# Editing a minibinder against a fungal BAG domain-containing protein

The target is a BAG domain-containing protein from Agaricomycetes.

Target sequence: MSLTVKWGKERLRVPLPDPSSPLSAFRAALADLTRLPPDAFKLIHSGAVMTDDKAPISAYNLRPNTTVLLLESQKPLPSHPVTSKPAAPKSDEAAVERIRAEMETVSRGLETDVDKFLSALPARPADSPDQVQEHARLGELLLQSLLRLDALNLEGSWEEARRERKGAVRRVQGLLDRLDAGWRARPAATATQGNVH

Starting binder: MDILDEVYDLLQEMLNYVENPEEGSEEEFERKYDRAKELLDEWEDENPGEEGEEEEEADEMMGLKNILYYLYRKAMQ

Structure prediction before any mutation:
Amino acid sequence: MSLTVKWGKERLRVPLPDPSSPLSAFRAALADLTRLPPDAFKLIHSGAVMTDDKAPISAYNLRPNTTVLLLESQKPLPSHPVTSKPAAPKSDEAAVERIRAEMETVSRGLETDVDKFLSALPARPADSPDQVQEHARLGELLLQSLLRLDALNLEGSWEEARRERKGAVRRVQGLLDRLDAGWRARPAATATQGNVH
Amino acid sequence: MDILDEVYDLLQEMLNYVENPEEGSEEEFERKYDRAKELLDEWEDENPGEEGEEEEEADEMMGLKNILYYLYRKAMQ
Repeated sequence: MSLTVKWGKERLRVPLPDPSSPLSAFRAALADLTRLPPDAFKLIHSGAVMTDDKAPISAYNLRPNTTVLLLESQKPLPSHPVTSKPAAPKSDEAAVERIRAEMETVSRGLETDVDKFLSALPARPADSPDQVQEHARLGELLLQSLLRLDALNLEGSWEEARRERKGAVRRVQGLLDRLDAGWRARPAATATQGNVH
Repeated sequence: MDILDEVYDLLQEMLNYVENPEEGSEEEFERKYDRAKELLDEWEDENPGEEGEEEEEADEMMGLKNILYYLYRKAMQ
């Protein structure tokens, strides 16, 4: 059984790792195959960065004939999302509850803040420090929520939790899209760029 | 051309900028971000999330958008 590792223009066929083996073993095998240092690349499966070298391969739900992306990188990504250390959910129902709790926090706090931020943009001068800071804050908090959702270990048979996570990820991505599109289209920035002295 | 090849190249180039911003420009980074997002959005429009047979590929493409958002934030510090 094998999977594909995409590296540049290459598509390397590699043996599917033993489900109980640690990620560090798979990383070492890929480092040998590519001649890259084991800390000089990121591994991405289904868009999730595989960051916990001590986790078993089963935690990442690798399957035969899936594709893992290998991106060359000289700097470590942040080592862990805040939620990467909590115990994995023990059932489909527990996982759904955790996903819904995350999204309740997003809806009540972050979505409200995004709405307020975007509605206030026309009333402030372009590039005020407060606007720049708030855009960055909301973007980082939404990204952290996205990373927490991606880091959940969901069993493949947990169809409700997997569906809930997909919907939650789409909602957070939609909020990021709204935030950034509104920011880039802000009237004060456009007026500042379009006027001469 | 394979969408995965083009998105992969864009992601790698964006990561290179994040790690060495002096060797690129913010304008080029933003164009690569917009291009990658356009490709992924177009894929989603053509593959509207009918659950079942193509679930693995849809998960991969949705996840590439997550990496795209990650790199965008890292470029902004």

The structures and binding effects described here may be plausible, but all are computed predictions, not measurements.

## Facing the target's helices

What does p.Arg73Tyr do in the binder's helix 3?

It is predicted to impair binding, so the starting design remains the incumbent. Arg73 lies against the target's Gly139 and Leu143 and forms a salt bridge with its Asp180. Tyrosine keeps Gly139, trades Leu143 for Leu176 and offers Asp180 only a neutral hydrogen bond. The site probably suits arginine's combination of a long, greasy stem and a charged tip.

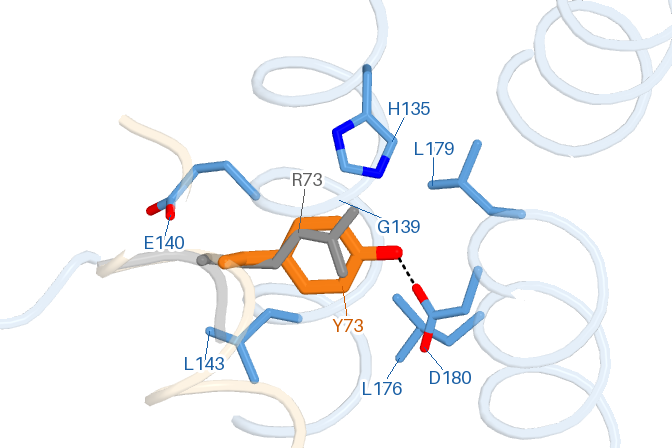
The p.Arg73Tyr edit near Gly139, Leu143, Leu176 and Asp180, with the old side chain gray, the new one orange and the target's residues blue. Each close-up shows one of several predicted models, with close polar atoms joined by dashes; the text counts only contacts that most of the models share.

How does p.Asp34Phe, in helix 2, compare?

Predicted affinity hardly moves, and the edit is left behind. Asp34 pairs with the charge of the target's Arg184, whereas phenylalanine rests against that arginine. One kind of contact may simply stand in for the other.

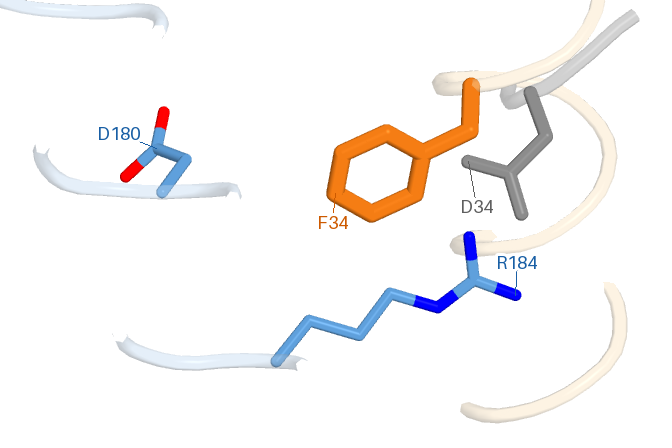
The p.Asp34Phe edit beside the target's Asp180 and Arg184.

## Facing the target's strands and nearby loops

What happens when p.Glu51Ser, in a loop, joins p.Ile67Phe in helix 3?

The modelled interaction gets stronger, and this design becomes the incumbent. Neither residue at position 51 makes lasting contact with the target in this comparison. At binder position 67, phenylalanine keeps isoleucine's contacts with the target's Ile44 and Gly47 and also reaches Leu71. Fuller coverage of that hydrophobic patch is a reasonable explanation, although the two edits cannot be credited separately.

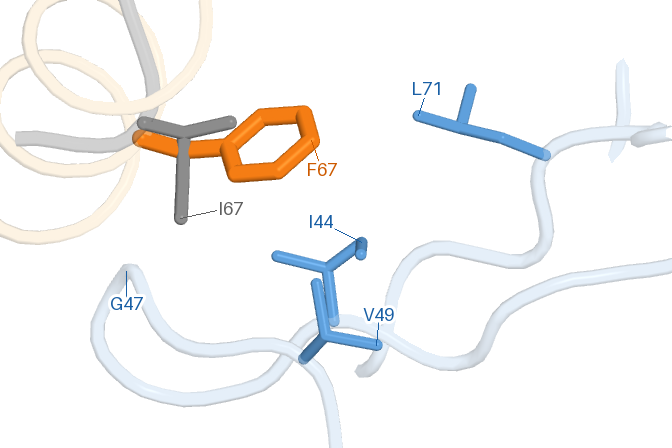
The p.Ile67Phe edit among the target's Ile44, Gly47, Val49 and Leu71.

What about p.Phe67Pro at the same site?

Binding is predicted to stay about level, and Phe67 is retained. Proline still touches the target's Ile44 and Gly47 but not Leu71, which the binder's Leu11 now meets instead. That may compensate for the lost ring and for proline's usual cost in a helix. An aromatic side chain does not appear essential here.

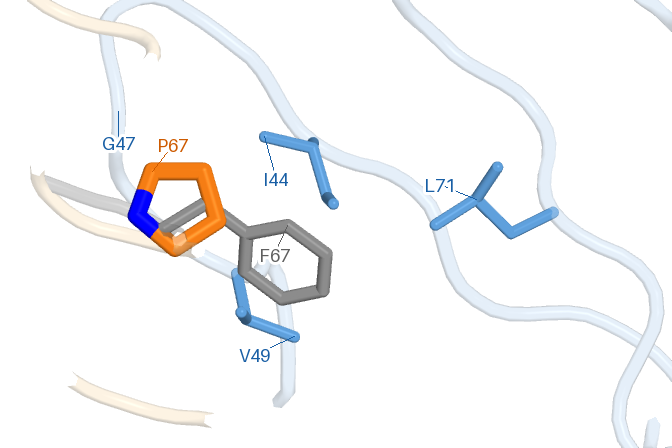
The p.Phe67Pro edit with the target's Ile44, Gly47 and Leu71.

How does helix 1 respond to p.Leu15Phe?

No real change in affinity is expected, so the incumbent stands. Leu15 touches the target's Leu71 and Leu77, and phenylalanine adds Lys42 and Ser73. These extra neighbors are polar, which may be why covering them with a ring brings no clear gain.

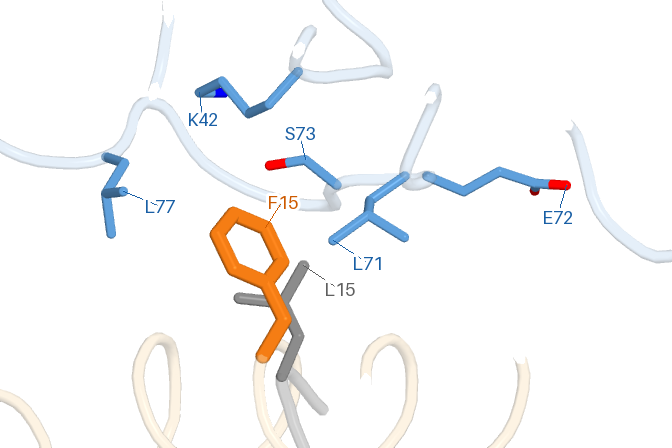
The p.Leu15Phe edit near the target's Lys42, Leu71, Ser73 and Leu77.

And p.Glu19Asn, one turn further along?

The modelled interaction is much as before, and Glu19 stays. The shorter, neutral asparagine loses a hydrogen bond to the backbone of the target's Gln74 but preserves those to Ser73 and Lys75. A negative charge seems dispensable at this position.

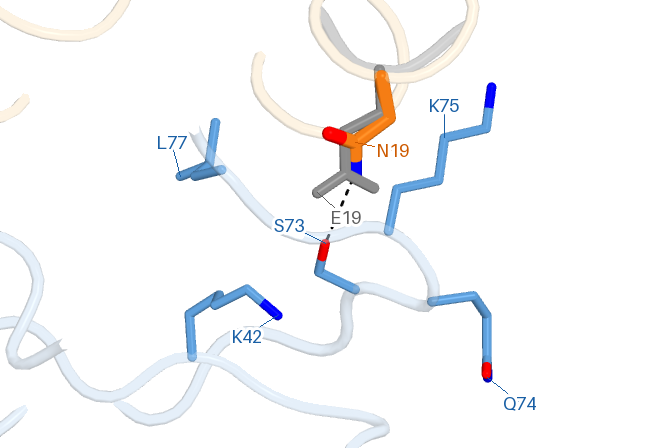
The p.Glu19Asn edit alongside the target's Ser73, Gln74 and Lys75.

## Helix 3 and the start of helix 1

What comes of combining p.Leu4Phe and p.Asn66Thr?

The pair is expected to enhance affinity, and both edits enter the incumbent. In helix 1, position 4 moves from the target's Lys6 to its Arg11. In helix 3, Asn66 touches the target's Leu146 and hydrogen-bonds to Asp150 and Gln173. Threonine gives up Gln173, keeps the Asp150 bond and nestles against Gly47, Leu146 and Leu147. Its hydroxyl and methyl plausibly match this partly polar, partly greasy site, though neither edit is tested alone.

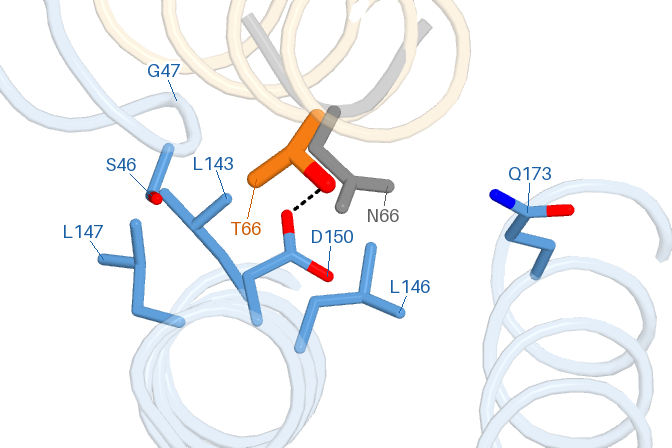
The p.Asn66Thr edit among the target's Gly47, Leu146, Leu147, Asp150 and Gln173.

What follows from p.Glu55Ala, early in helix 3?

This edit is predicted to improve binding and is carried forward. Glu55 lies along the target's Arg162 in a salt bridge, while alanine only grazes Arg162 and Gly156. The local contacts therefore do not explain the gain. Alanine favors helices and may let the binder settle differently: its Leu15 now touches the target's Lys42, and its Glu26 replaces Asp34 as a partner for the target's Arg184.

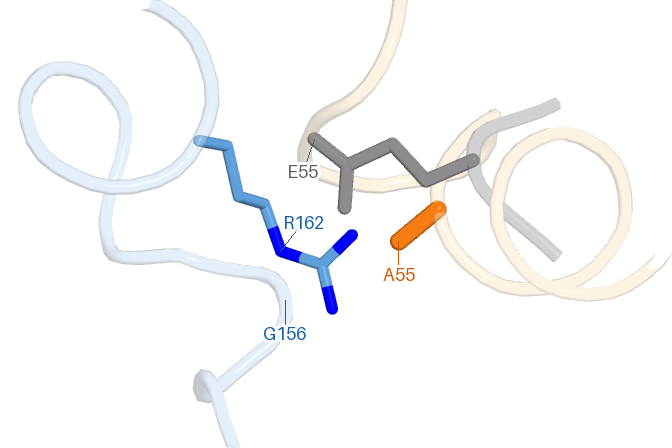
The p.Glu55Ala edit next to the target's Gly156 and Arg162.

How do p.Ala55Asn and p.Lys65Phe fare together?

The modelled interaction gets weaker, and neither edit is kept. Asn55 gains a hydrogen bond to the target's Lys166, but Phe65 cannot make lysine's hydrogen bond to the target's Gln173 and scarcely reaches it. The binder also shifts position, and its Leu15 and Glu19 lose the target's Lys42. Either edit could be responsible.

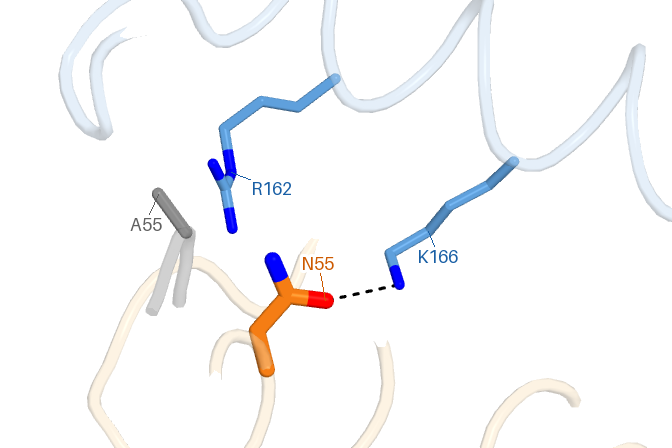
The p.Ala55Asn edit near the target's Arg162 and Lys166, with the old binder laid onto the new pose.

What is the effect of p.Tyr72His, late in helix 3?

Predicted binding is essentially unchanged, so Tyr72 remains. Both rings rest on the target's Asp180, but the shorter histidine lacks tyrosine's hydrogen bond to Arg184. That bond apparently contributes little.

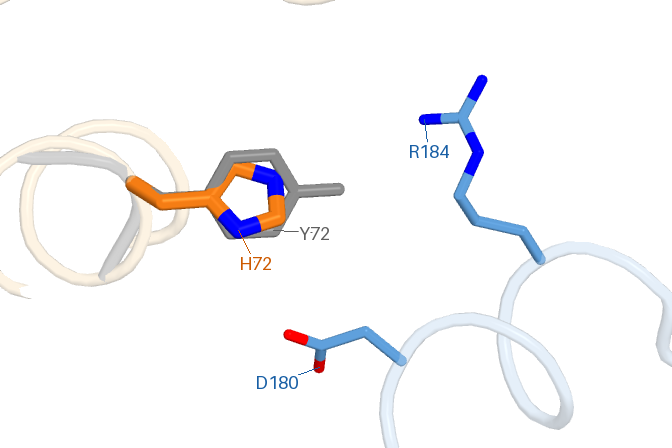
The p.Tyr72His edit by the target's Asp180 and Arg184.

## Along helices 1 and 2

What do p.Val18Thr and p.Asn20Ser do where helix 1 ends?

They leave expected affinity about where it was and are not adopted. Val18 only brushes the target's Leu77, and Asn20, in the following loop, hydrogen-bonds to its Lys75. Neither replacement holds a regular contact, which suggests that both positions are peripheral.

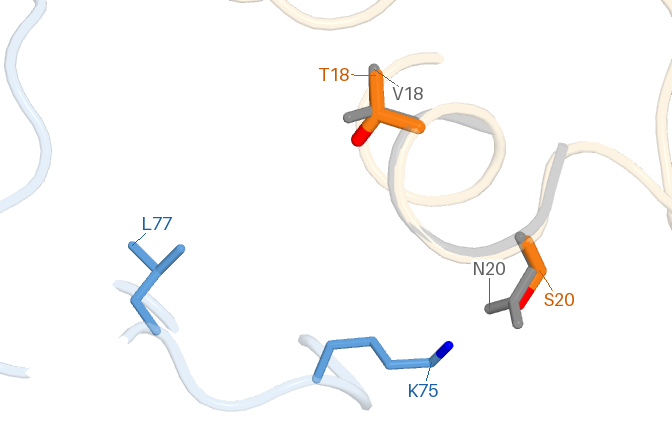
The p.Val18Thr and p.Asn20Ser edits near the target's Lys75 and Leu77.

How about p.Asn20Phe together with p.Tyr33Phe in helix 2?

The prediction again shows no clear difference, and the incumbent is unchanged. Phe20 exchanges the hydrogen bond for packing against the target's Gln74 and Lys75. Position 33 loses its hydroxyl and a faint contact with the target's Asp177. Position 20 seems to accept quite different side chains.

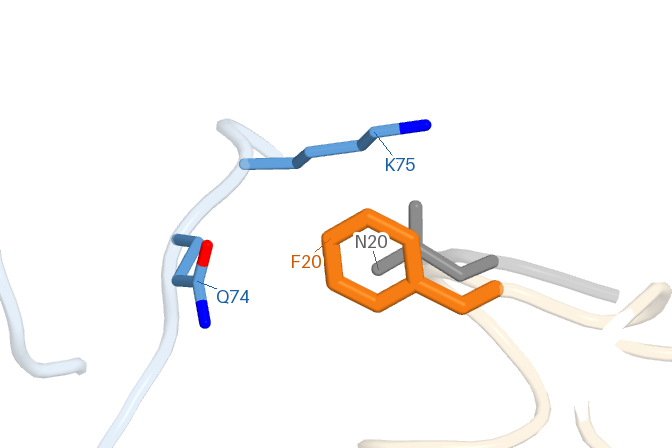
The p.Asn20Phe edit against the target's Gln74 and Lys75.

What results from p.Leu11Phe in helix 1 with p.Glu60Thr in helix 3?

The modelled interaction is neither clearly stronger nor weaker, so both edits are dropped. Leu11 hardly reaches the target's Leu69, whereas phenylalanine sits on its Leu69 and Leu71. Thr60 still touches the target's Thr67 but loses glutamate's hydrogen bond to it and the salt bridge to Arg11. A hydrophobic gain may offset a polar loss, or both may be minor.

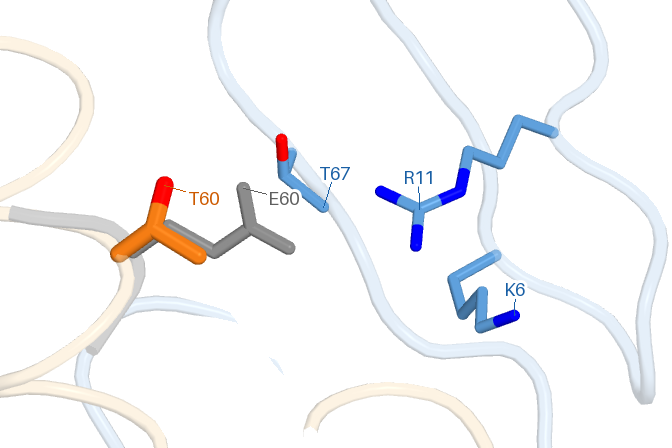
The p.Glu60Thr edit near the target's Lys6, Arg11 and Thr67.

What does p.Lys37Arg bring to helix 2?

It is predicted to make little difference, and Lys37 stays. Either side chain forms a salt bridge with the target's Asp177, so the two positive groups look interchangeable.

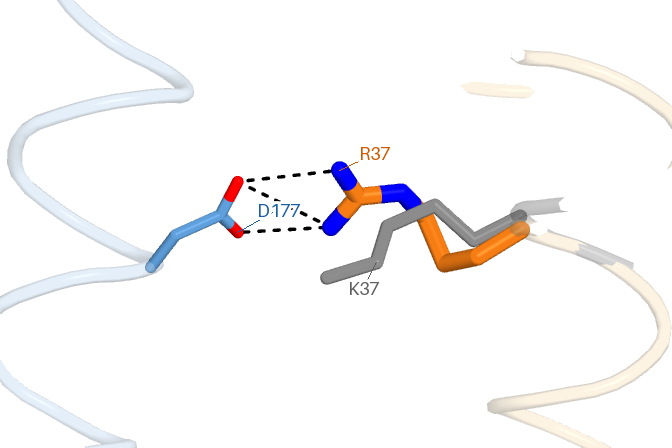
The p.Lys37Arg edit opposite the target's Asp177.

How does p.Leu15His play out in helix 1?

Expected affinity holds steady, and the incumbent keeps leucine. Leu15 lies against the target's Lys42 and Leu71. Histidine retains Leu71, adds Ser73 and hydrogen-bonds to Lys42. As with phenylalanine, a side chain large enough to cover Leu71 seems sufficient.

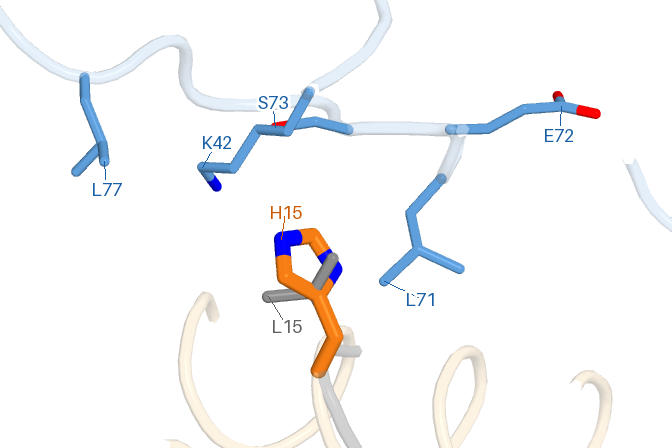
The p.Leu15His edit with the target's Lys42, Leu71 and Ser73.

## Helix 3, its preceding loop and position 15

What if p.Ala55Glu and p.Phe67Ile restore two starting residues?

The combination is expected to reduce affinity and is set aside. Glu55 regains its salt bridge with the target's Arg162, but the binder's Glu50 loses a backbone hydrogen bond to that arginine. Ile67 keeps the target's Ile44 and Gly47 but falls short of Leu71. The result agrees with the earlier preference for alanine over glutamate at position 55, so it does not establish a separate cost for isoleucine.

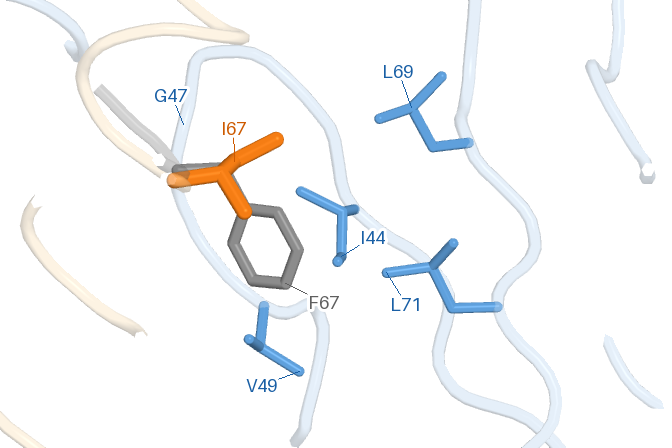
The p.Phe67Ile edit among the target's Ile44, Gly47 and Leu71.

Where do p.Ser51Gly and p.Thr66Tyr lead?

They are predicted to impair binding, so the incumbent stays. Ser51 by now rests on the target's Glu159, while glycine only skims Gly156 and Arg162. Tyr66 keeps the target's Gly47, Leu146 and Leu147 and adds Leu143, but loses Asp150 and its hydrogen bond. Both asparagine and threonine make that bond, so its absence may matter, although a more flexible glycine loop could also contribute.

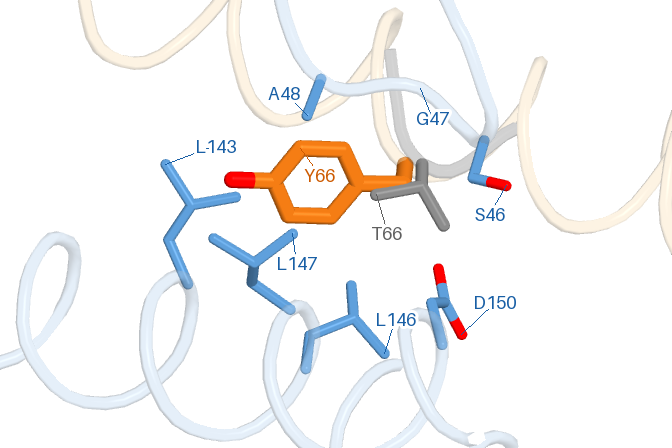
The p.Thr66Tyr edit near the target's Gly47, Leu143, Leu146, Leu147 and Asp150.

What happens with p.Leu15Val and the loop edit p.Glu50Lys?

The modelled interaction weakens, and the edits are not carried forward. The short valine loses the target's Lys42 and makes only glancing contact with Leu71. Glu50 lies against the target's Arg162 and Lys166, with a backbone hydrogen bond to the former, whereas lysine hardly meets Arg162 and leaves Lys166. Thinner packing and repulsion between positive charges are both plausible causes, and this design cannot separate them.

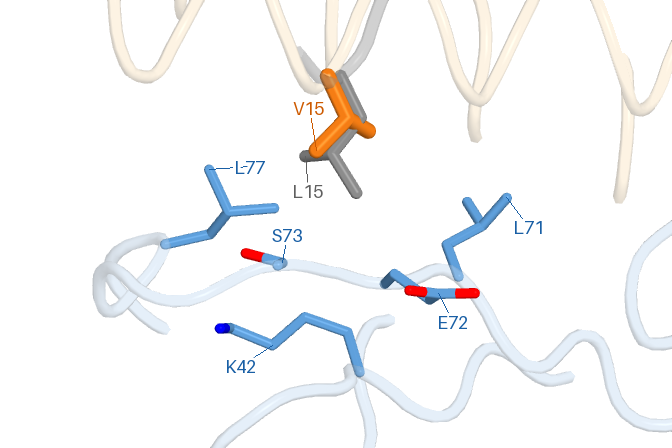
The p.Leu15Val edit near the target's Lys42, Leu71, Glu72 and Ser73.

## The whole interface

The best design overall carries p.Leu4Phe, p.Glu51Ser, p.Glu55Ala, p.Asn66Thr and p.Ile67Phe. It is predicted to bind far more strongly than the starting design, and its interface is modelled with confidence.

Final binder: MDIFDEVYDLLQEMLNYVENPEEGSEEEFERKYDRAKELLDEWEDENPGESGEEAEEADEMMGLKTFLYYLYRKAMQ

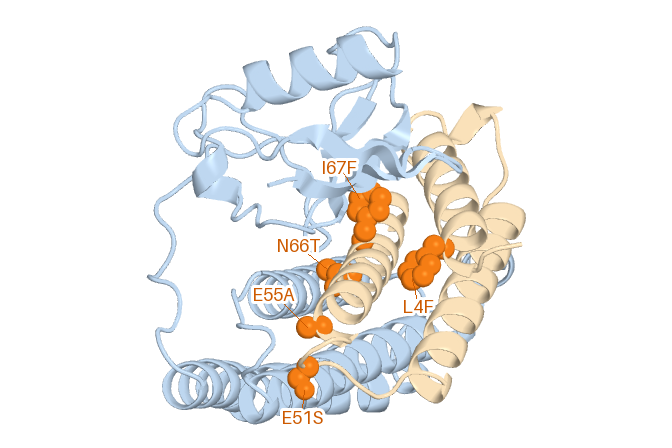
The whole final complex, with the target pale blue, the binder pale orange and the side chains that differ from the start as orange spheres.

What does this target want from a binder?

On the target's strands, the predictions favor hydrophobic cover for Ile44, Leu69 and Leu71, supplied by the binder's Tyr8, Leu15, Leu64 and Phe67. Binder position 15 accepts leucine, phenylalanine or histidine, and position 67 tolerates proline. The binder's Tyr8 and Gln12 also hydrogen-bond to the target's backbone, though neither is varied here.

Against the target's helices, the predictions favor arginine at binder position 73 for the target's Asp180, and alanine over glutamate at 55. With less certainty, they favor a small polar residue such as threonine at 66, between the target's Leu146, Leu147 and Asp150. The binder's Met62, Tyr69 and Tyr70 provide further, untested packing. Its Glu50 and Asp59 face the positive patch around the target's Arg162, and lysine or arginine at 37 pairs with the target's Asp177. Binder positions 18, 19, 20, 33, 34 and 72 tolerate the edits tried.

The clearest things to avoid are tyrosine at 73 and glutamate at 55. Asn55 with Phe65, Gly51 with Tyr66, and Val15 with Lys50 are also predicted to impair binding, but each is known only as a pair.